Mutating a nanobody against an AlpA family transcriptional regulator

The target, an AlpA family regulator from Alphaproteobacteria: MPNHPFPRTGYVRLSSILAPAGPIPVSKSTWWQGVKDGRFPKPHKLGPRTTVWKAEDIRSLFESEDAGDV

The starting binder, a nanobody of 122 residues: EVQLQASGGGLVQAGGSLRLSCAASGSTKGIQSMAWYRQSPGKERELVAKSGILGPKYADSVKGRFTISNDAAKNTVDLQMNSLKPEDTAVYYCNARVRNYRYSGSELEDVWGQGTQVTVSS

Computed backbone of the complex, before any changes:
Amino acid sequence: MPNHPFPRTGYVRLSSILAPAGPIPVSKSTWWQGVKDGRFPKPHKLGPRTTVWKAEDIRSLFESEDAGDV
Amino acid sequence: EVQLQASGGGLVQAGGSLRLSCAASGSTKGIQSMAWYRQSPGKERELVAKSGILGPKYADSVKGRFTISNDAAKNTVDLQMNSLKPEDTAVYYCNARVRNYRYSGSELEDVWGQGTQVTVSS
């Protein structure tokens, strides 16, 4: 995993989510299909060209919260 | 709401194989990942195998012997269990993690299927 921290709060753009810059190892097309299918978090649109995600939602995809809890 | 139905359990001799299958139905849009857990008498329920965005993950005790696979088109997750040992005897539970949206974001909710008994005799 990259050693730099992903933000714990706030909003991020797709370029900060997907590998290699971000923690999620999928292509843009796979990402958008997952959003459509409900597998990935829904974005927030701040404007017609500005699409962001909550950092907490993205963290839920790659943090091992279920490894220790039932 | 999501409902999970597991099948494939049974009795098998050590060294044998079984394939568990779990089908999700209902509001299956939003399922982020599916997994298999197991629980032996006197022990806590433990993760066996998980499918997800980072690829499959396995408990150390089953690596190389079990393979998880999913079919998104059918909303199913299967667990191929090879080289079974008596220590694998347990009730196996299918799990799905479903994303639900709330005021300030989303949260993952666990949905559980009924257990299926796997018994490995020596």

Numbering runs sequentially along each chain, without an antibody scheme. All structures and outcomes here were computed, and none was tested experimentally.

The site combined a hydrophobic patch (target I24, P25, V26, F40, L61 and F62) with a more polar stretch from K36 to K42 and helical residues D57 and S60. The binder's CDR2 lay on the patch, CDR1 reached K36, D37 and L61, and CDR3 ran past P41, K42, D57 and S60. Each mutant was built on the best design so far, the incumbent, and compared with it. Mutated positions always belong to the binder.

The first mutant combined L to S at position 54 with Y to F at 103. L54 had rested on target P25 and F62, while Y103 had no stable contact. Predicted affinity was lowered. No reliable pose emerged, but a small polar serine would probably cover those two rings poorly.

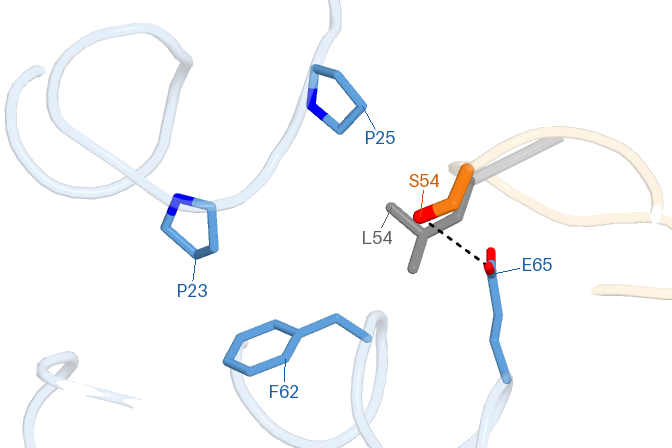
L to S at 54 near target P25 and F62, with the old side chain gray, the new one orange and target residues blue. These views use one predicted model apiece and draw its polar contacts as dashes; the description keeps to bonds found in a majority of the models.

Next came I to M at 53, R to N at 97 and G to Y at 105. I53 had sat against target I24, V26, F40 and L61, R97 had no lasting contact, and G105 grazed K54 and D57. Predicted binding was judged worse, and the binder could not be placed with confidence. Flexible methionine may have fitted the patch less snugly, though the other mutations could equally be responsible.

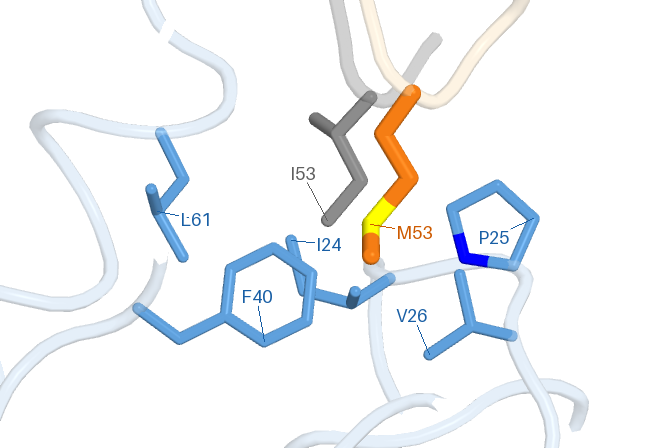
I to M at 53, overlaid on the incumbent's pose, with target I24, V26, F40 and L61.

R to S at 97 was paired with S to R at 106, where the serine had hydrogen-bonded to target D57 through both backbone and side chain. The pair reduced modelled binding and left the pose uncertain. Arginine might seem a natural partner for aspartate, but perhaps it was too long to replace a close serine contact.

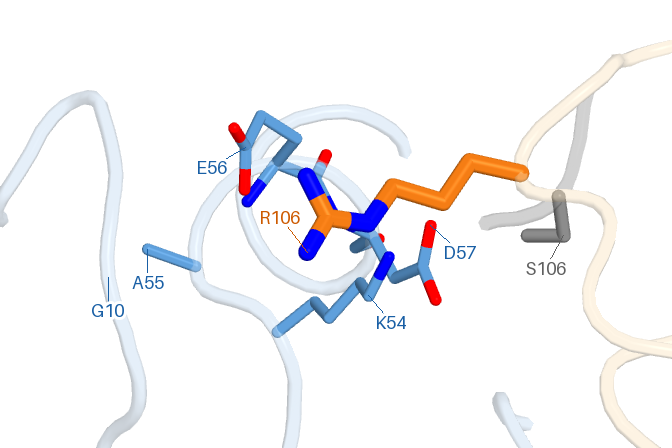
S to R at 106, overlaid on the incumbent's pose, with target K54, E56 and D57.

Consider Q to L at 32, L to G at 54 and G to I at 105. Q32 had touched target L61, L54 covered P25 and F62, and G105 skimmed K54 and D57. Expected affinity fell. There was no dependable pose, but losing the whole side chain at 54 plausibly uncovered part of the patch.

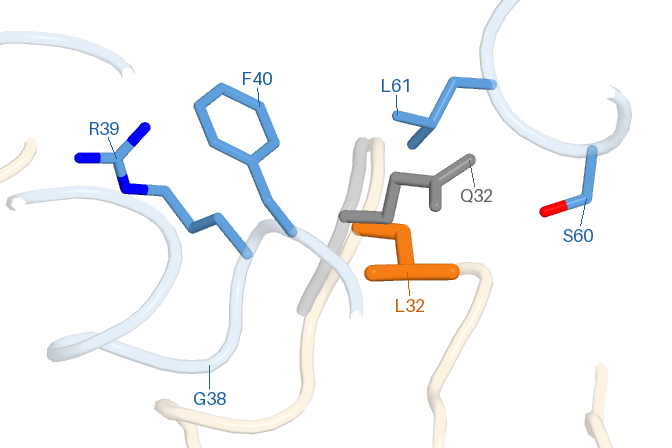
Q to L at 32, overlaid on the incumbent's pose, with target R39, F40 and L61.

Another mutant took L to M at 54, over target P25 and F62, and Y to V at 101, where tyrosine had lain against target K42 and hydrogen-bonded to its backbone. Computed binding was judged about equivalent. The pose was unresolved, although the result suggested that methionine could stand in for leucine and that the tyrosine contributed little.

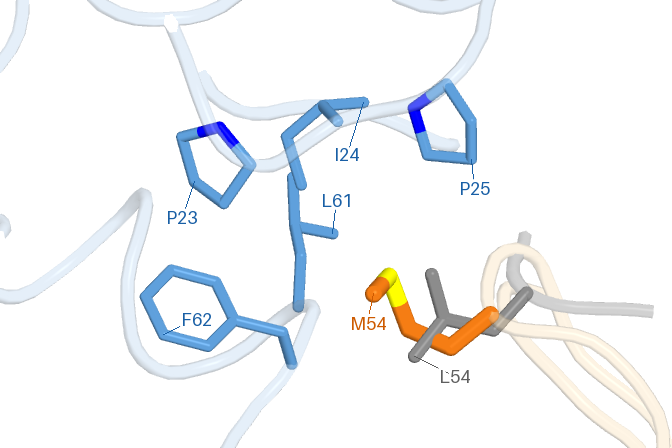
L to M at 54, with target P25, L61 and F62.

The same positions, with the same contacts at stake, then received L to F at 54 and Y to W at 101. These boosted predicted binding, and the mutant became the incumbent. F54 kept target P25 and F62 and added A67. In a shifted pose, W101 hydrogen-bonded to the backbone of target G38 and lay against R39, F40, P41, D57 and L61. Binder R99 gained a bond to the S60 backbone but left P41, while Q32 lost L61 and I53 lost V26. The larger rings probably buried more surface, though their contributions could not be separated.

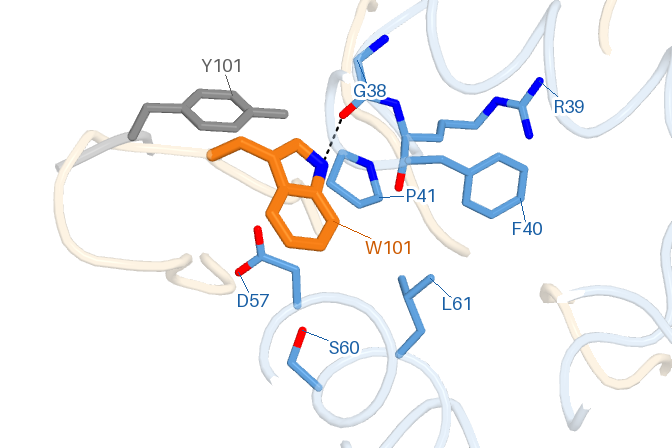
Y to W at 101, with target G38, R39, F40, P41, D57 and L61.

On this background came I to R at 53 and S to H at 106. I53 now touched target F40 and L61, and S106 only brushed S60. Predicted affinity dropped sharply, with no credible pose. Burying a charge in the hydrophobic patch was the likeliest cost.

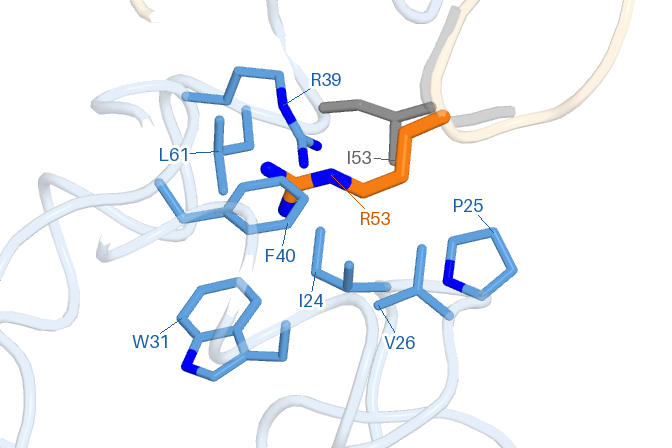
I to R at 53, overlaid on the incumbent's pose, with target I24, F40 and L61.

The following mutant carried K to F at 29, I to L at 53 and E to Y at 109. K29 had leaned on target D37, I53 on F40 and L61, and E109 on nothing consistently. Modelled binding was judged better, and all three mutations were kept. F29 lay on target D37 and G38, L53 met I24, P25 and F40, and Y109 made no stable contact. Binder Q32 gained a hydrogen bond to the R39 backbone, while F54 lost A67. Leucine's branching may have suited the patch, and a flat ring the surface at G38, but neither was tested alone.

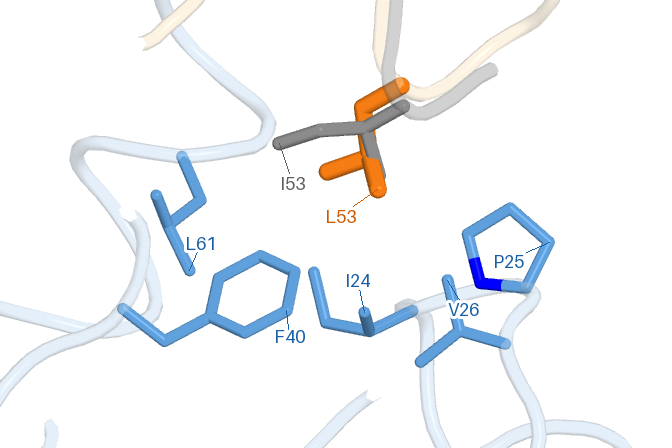
I to L at 53, with target I24, P25, F40 and L61.

Then came F to Y at 29, G to L at 30 and S to Q at 104. F29 had covered target D37 and G38, G30 shared a backbone-to-backbone hydrogen bond with D37, and S104 grazed K54. Together they greatly reduced predicted binding. No pose was trustworthy, but a side chain at 30 may have obstructed that close backbone approach.

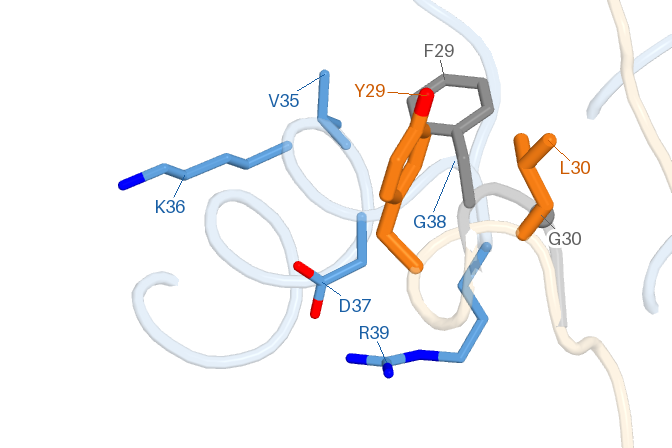
F to Y at 29 and G to L at 30, overlaid on the incumbent's pose, with target K36, D37 and G38.

Take F to G at 29, K to V at 50 and F to N at 54. The rings had covered target D37 and G38, and P25 and F62, respectively, and K50 formed a salt bridge with E65. Computed affinity was much lower and the pose indeterminate. Removing both aromatics and the charge pair presumably stripped away too much interface.

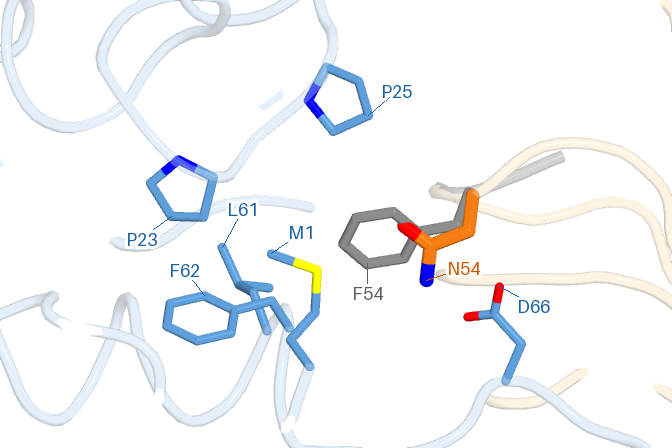
F to N at 54, with target P25, L61 and F62.

F to L at 29, L to S at 53 and R to L at 99 were tried together. F29 had rested on target D37 and G38, L53 on I24, P25 and F40, and R99 hydrogen-bonded to S60. Predicted binding was judged far worse, without a settled pose. Serine probably left the patch underfilled, and leucine could not supply arginine's hydrogen bonds.

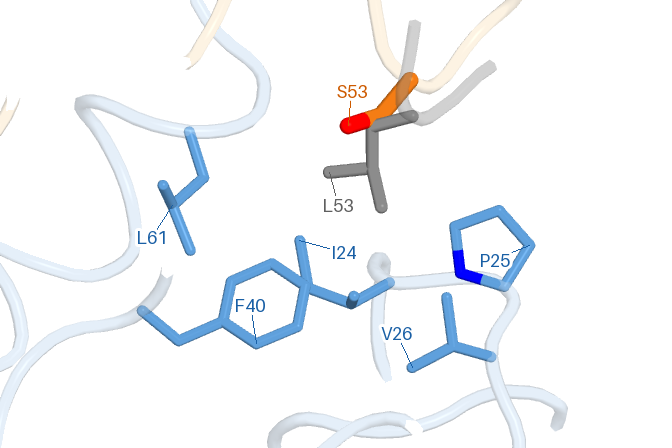
L to S at 53, with target I24, P25 and F40.

G to D at 30 came with S to A at 106. G30 had bonded to the backbone of target D37, and S106 lightly touched S60. The pair cut modelled binding severely. The pose was unreliable, but an aspartate beside D37 could bring both crowding and repulsion. Still, every mutant altered at 106 had also lost ground, so the alanine could not be excused.

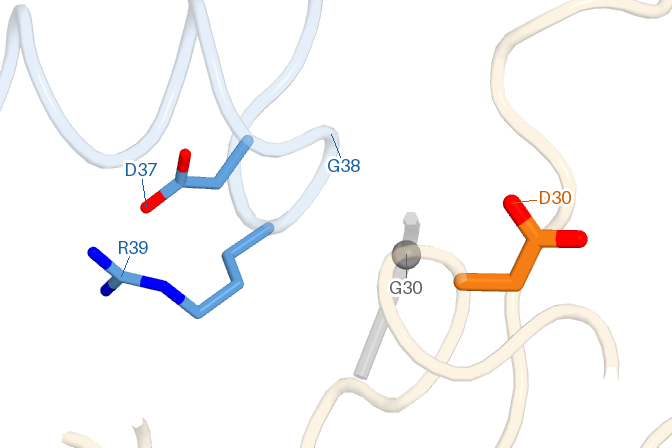
G to D at 30, with target D37, G38 and R39.

Consider Y to W at 103 and S to D at 104. The Y103 backbone had hydrogen-bonded to target K54, which S104 just reached. Predicted affinity was neither raised nor lowered appreciably. W103 kept the bond, as a backbone contact would allow, and D104 found no stable partner.

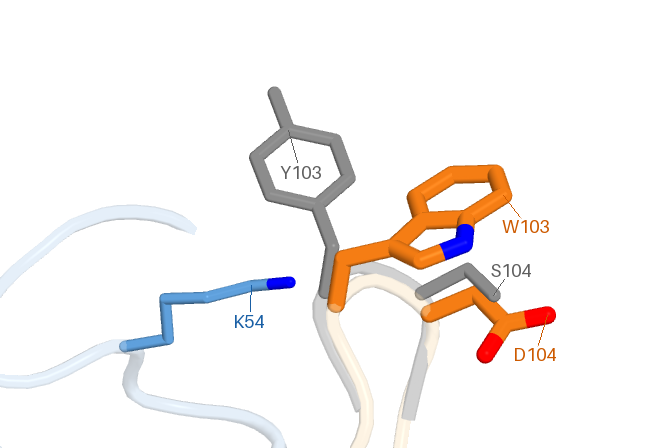
Y to W at 103 and S to D at 104, with target K54.

A further mutant had F to N at 29, S to Q at 104 and G to N at 105. F29 had lain on target D37 and G38, while S104 and G105 skimmed K54 and D57. Expected binding was judged much worse, and no clear pose formed. Losing the ring seemed the likeliest cause, since the other two hardly engaged the target.

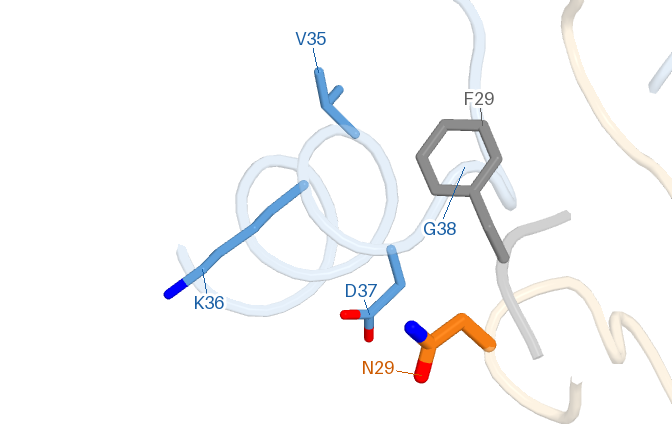
F to N at 29, with target K36, D37 and G38.

V to I at 98 and N to D at 100 changed two residues with no persistent target contact. They boosted predicted binding, giving a new incumbent. I98 stayed clear of the target and D100 only grazed G38. However, binder W101 and R102 now packed against G38, and W101 made a backbone-to-backbone bond with it. F29 lost G38, and R99 loosened its hold on S60. The benefit may have been indirect, through the shape of CDR3.

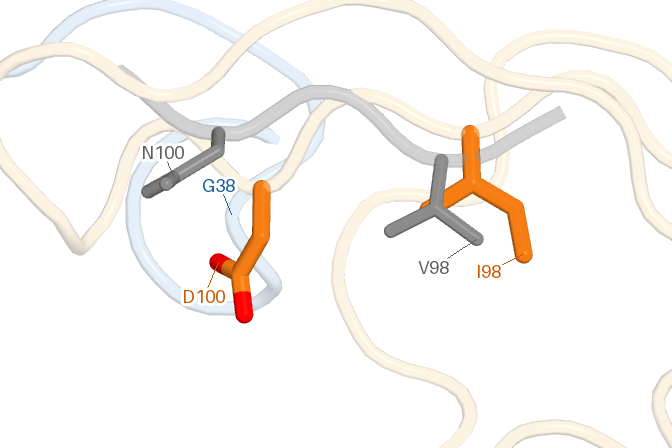
N to D at 100 and V to I at 98, with target G38.

Next were S to E at 104 and G to N at 105, both by now without regular target contact. Computed affinity stayed about level. Neither new side chain engaged the target, presumably because this stretch faced solvent.

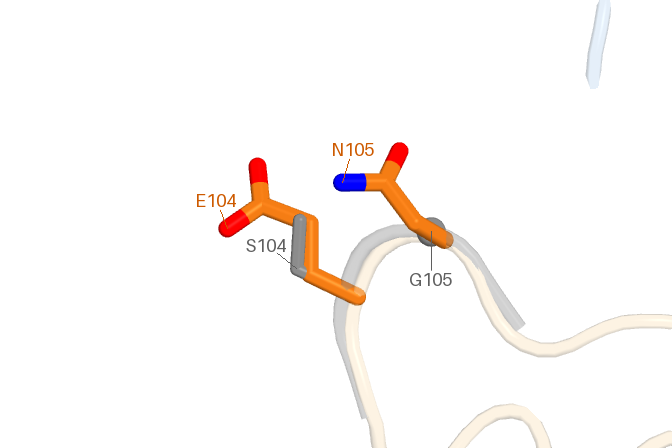
S to E at 104 and G to N at 105, with no target residue near enough to draw.

Y to V at 103 and S to E at 104 likewise replaced residues that were off the interface. Predicted binding was judged equivalent. Neither made a new contact, and the ring at 103 appeared dispensable.

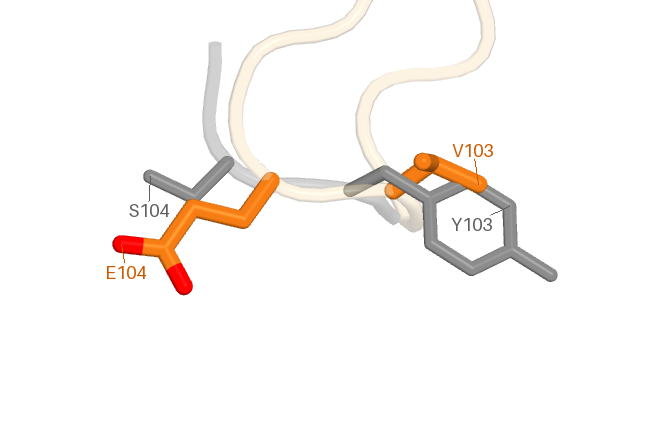
Y to V at 103 and S to E at 104, with no target residue within drawing range.

S to E at 104 and G to N at 105 were then joined by E to R at 107, another residue without a steady partner. The trio did not noticeably alter modelled binding. All remained clear of the target, which probably explains why even a charge reversal was tolerated.

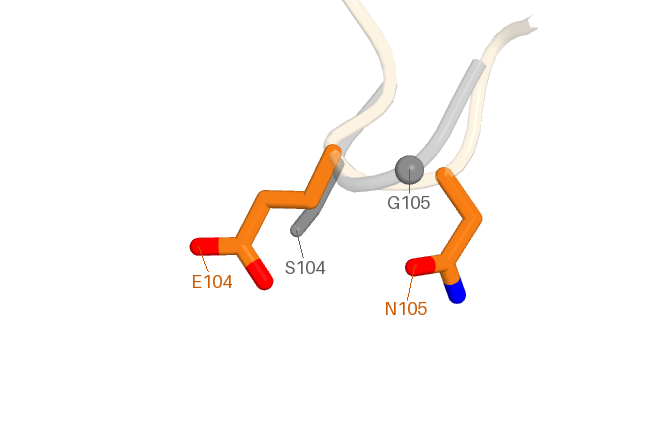
S to E at 104 and G to N at 105, with no target residue close by.

Y to V at 103 was also combined with G to N at 105, neither of which had been holding the target. Predicted affinity was essentially unchanged. The new residues stayed unengaged, and a salt bridge that appeared between binder R97 and target D66 brought no evident benefit.

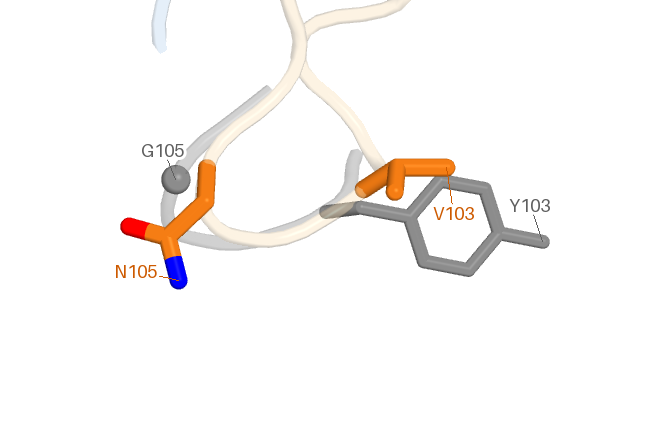
Y to V at 103 and G to N at 105, with no neighbouring target residue to show.

The best design overall carried F29, L53, F54, I98, D100, W101 and Y109. It was predicted to bind far better than the starting nanobody, with a moderately confident interface.

Its sequence: EVQLQASGGGLVQAGGSLRLSCAASGSTFGIQSMAWYRQSPGKERELVAKSGLFGPKYADSVKGRFTISNDAAKNTVDLQMNSLKPEDTAVYYCNARIRDWRYSGSELYDVWGQGTQVTVSS

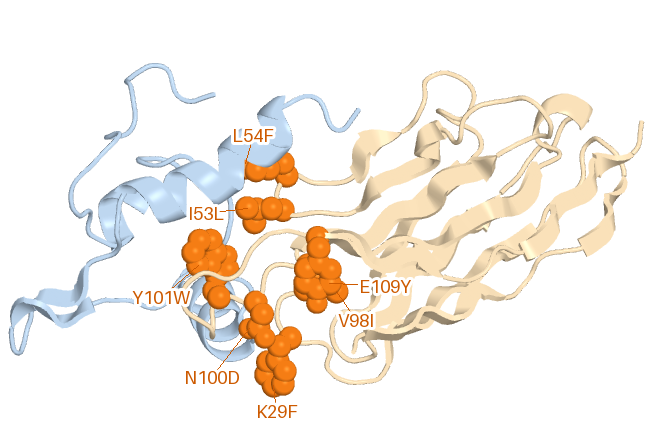
The final complex, with the target pale blue, the binder pale orange and side chains that differ from the start as orange spheres.

For this target, the predictions favor hydrophobic coverage edged with polar contacts, although mutations always came in groups and individual credit remains an inference. The preferred binder has leucine at 53 against target I24, P25 and F40, phenylalanine at 54 against P25 and F62, and tryptophan at 101 across G38 to P41, D57 and L61. It has phenylalanine at 29 and glycine at 30 beside target D37. It keeps Q32 for the target's R39 backbone, K50 for E65 and R99 for S60, with I98 and D100 perhaps shaping CDR3.

The predictions argue against small or polar residues at 53 and 54, a charge at 53, a side chain at 30 and giving up the ring at 29, and they suggest caution at 106. Once positions 103 to 105 and 107 lay off the interface, the changes tried there made little predicted difference.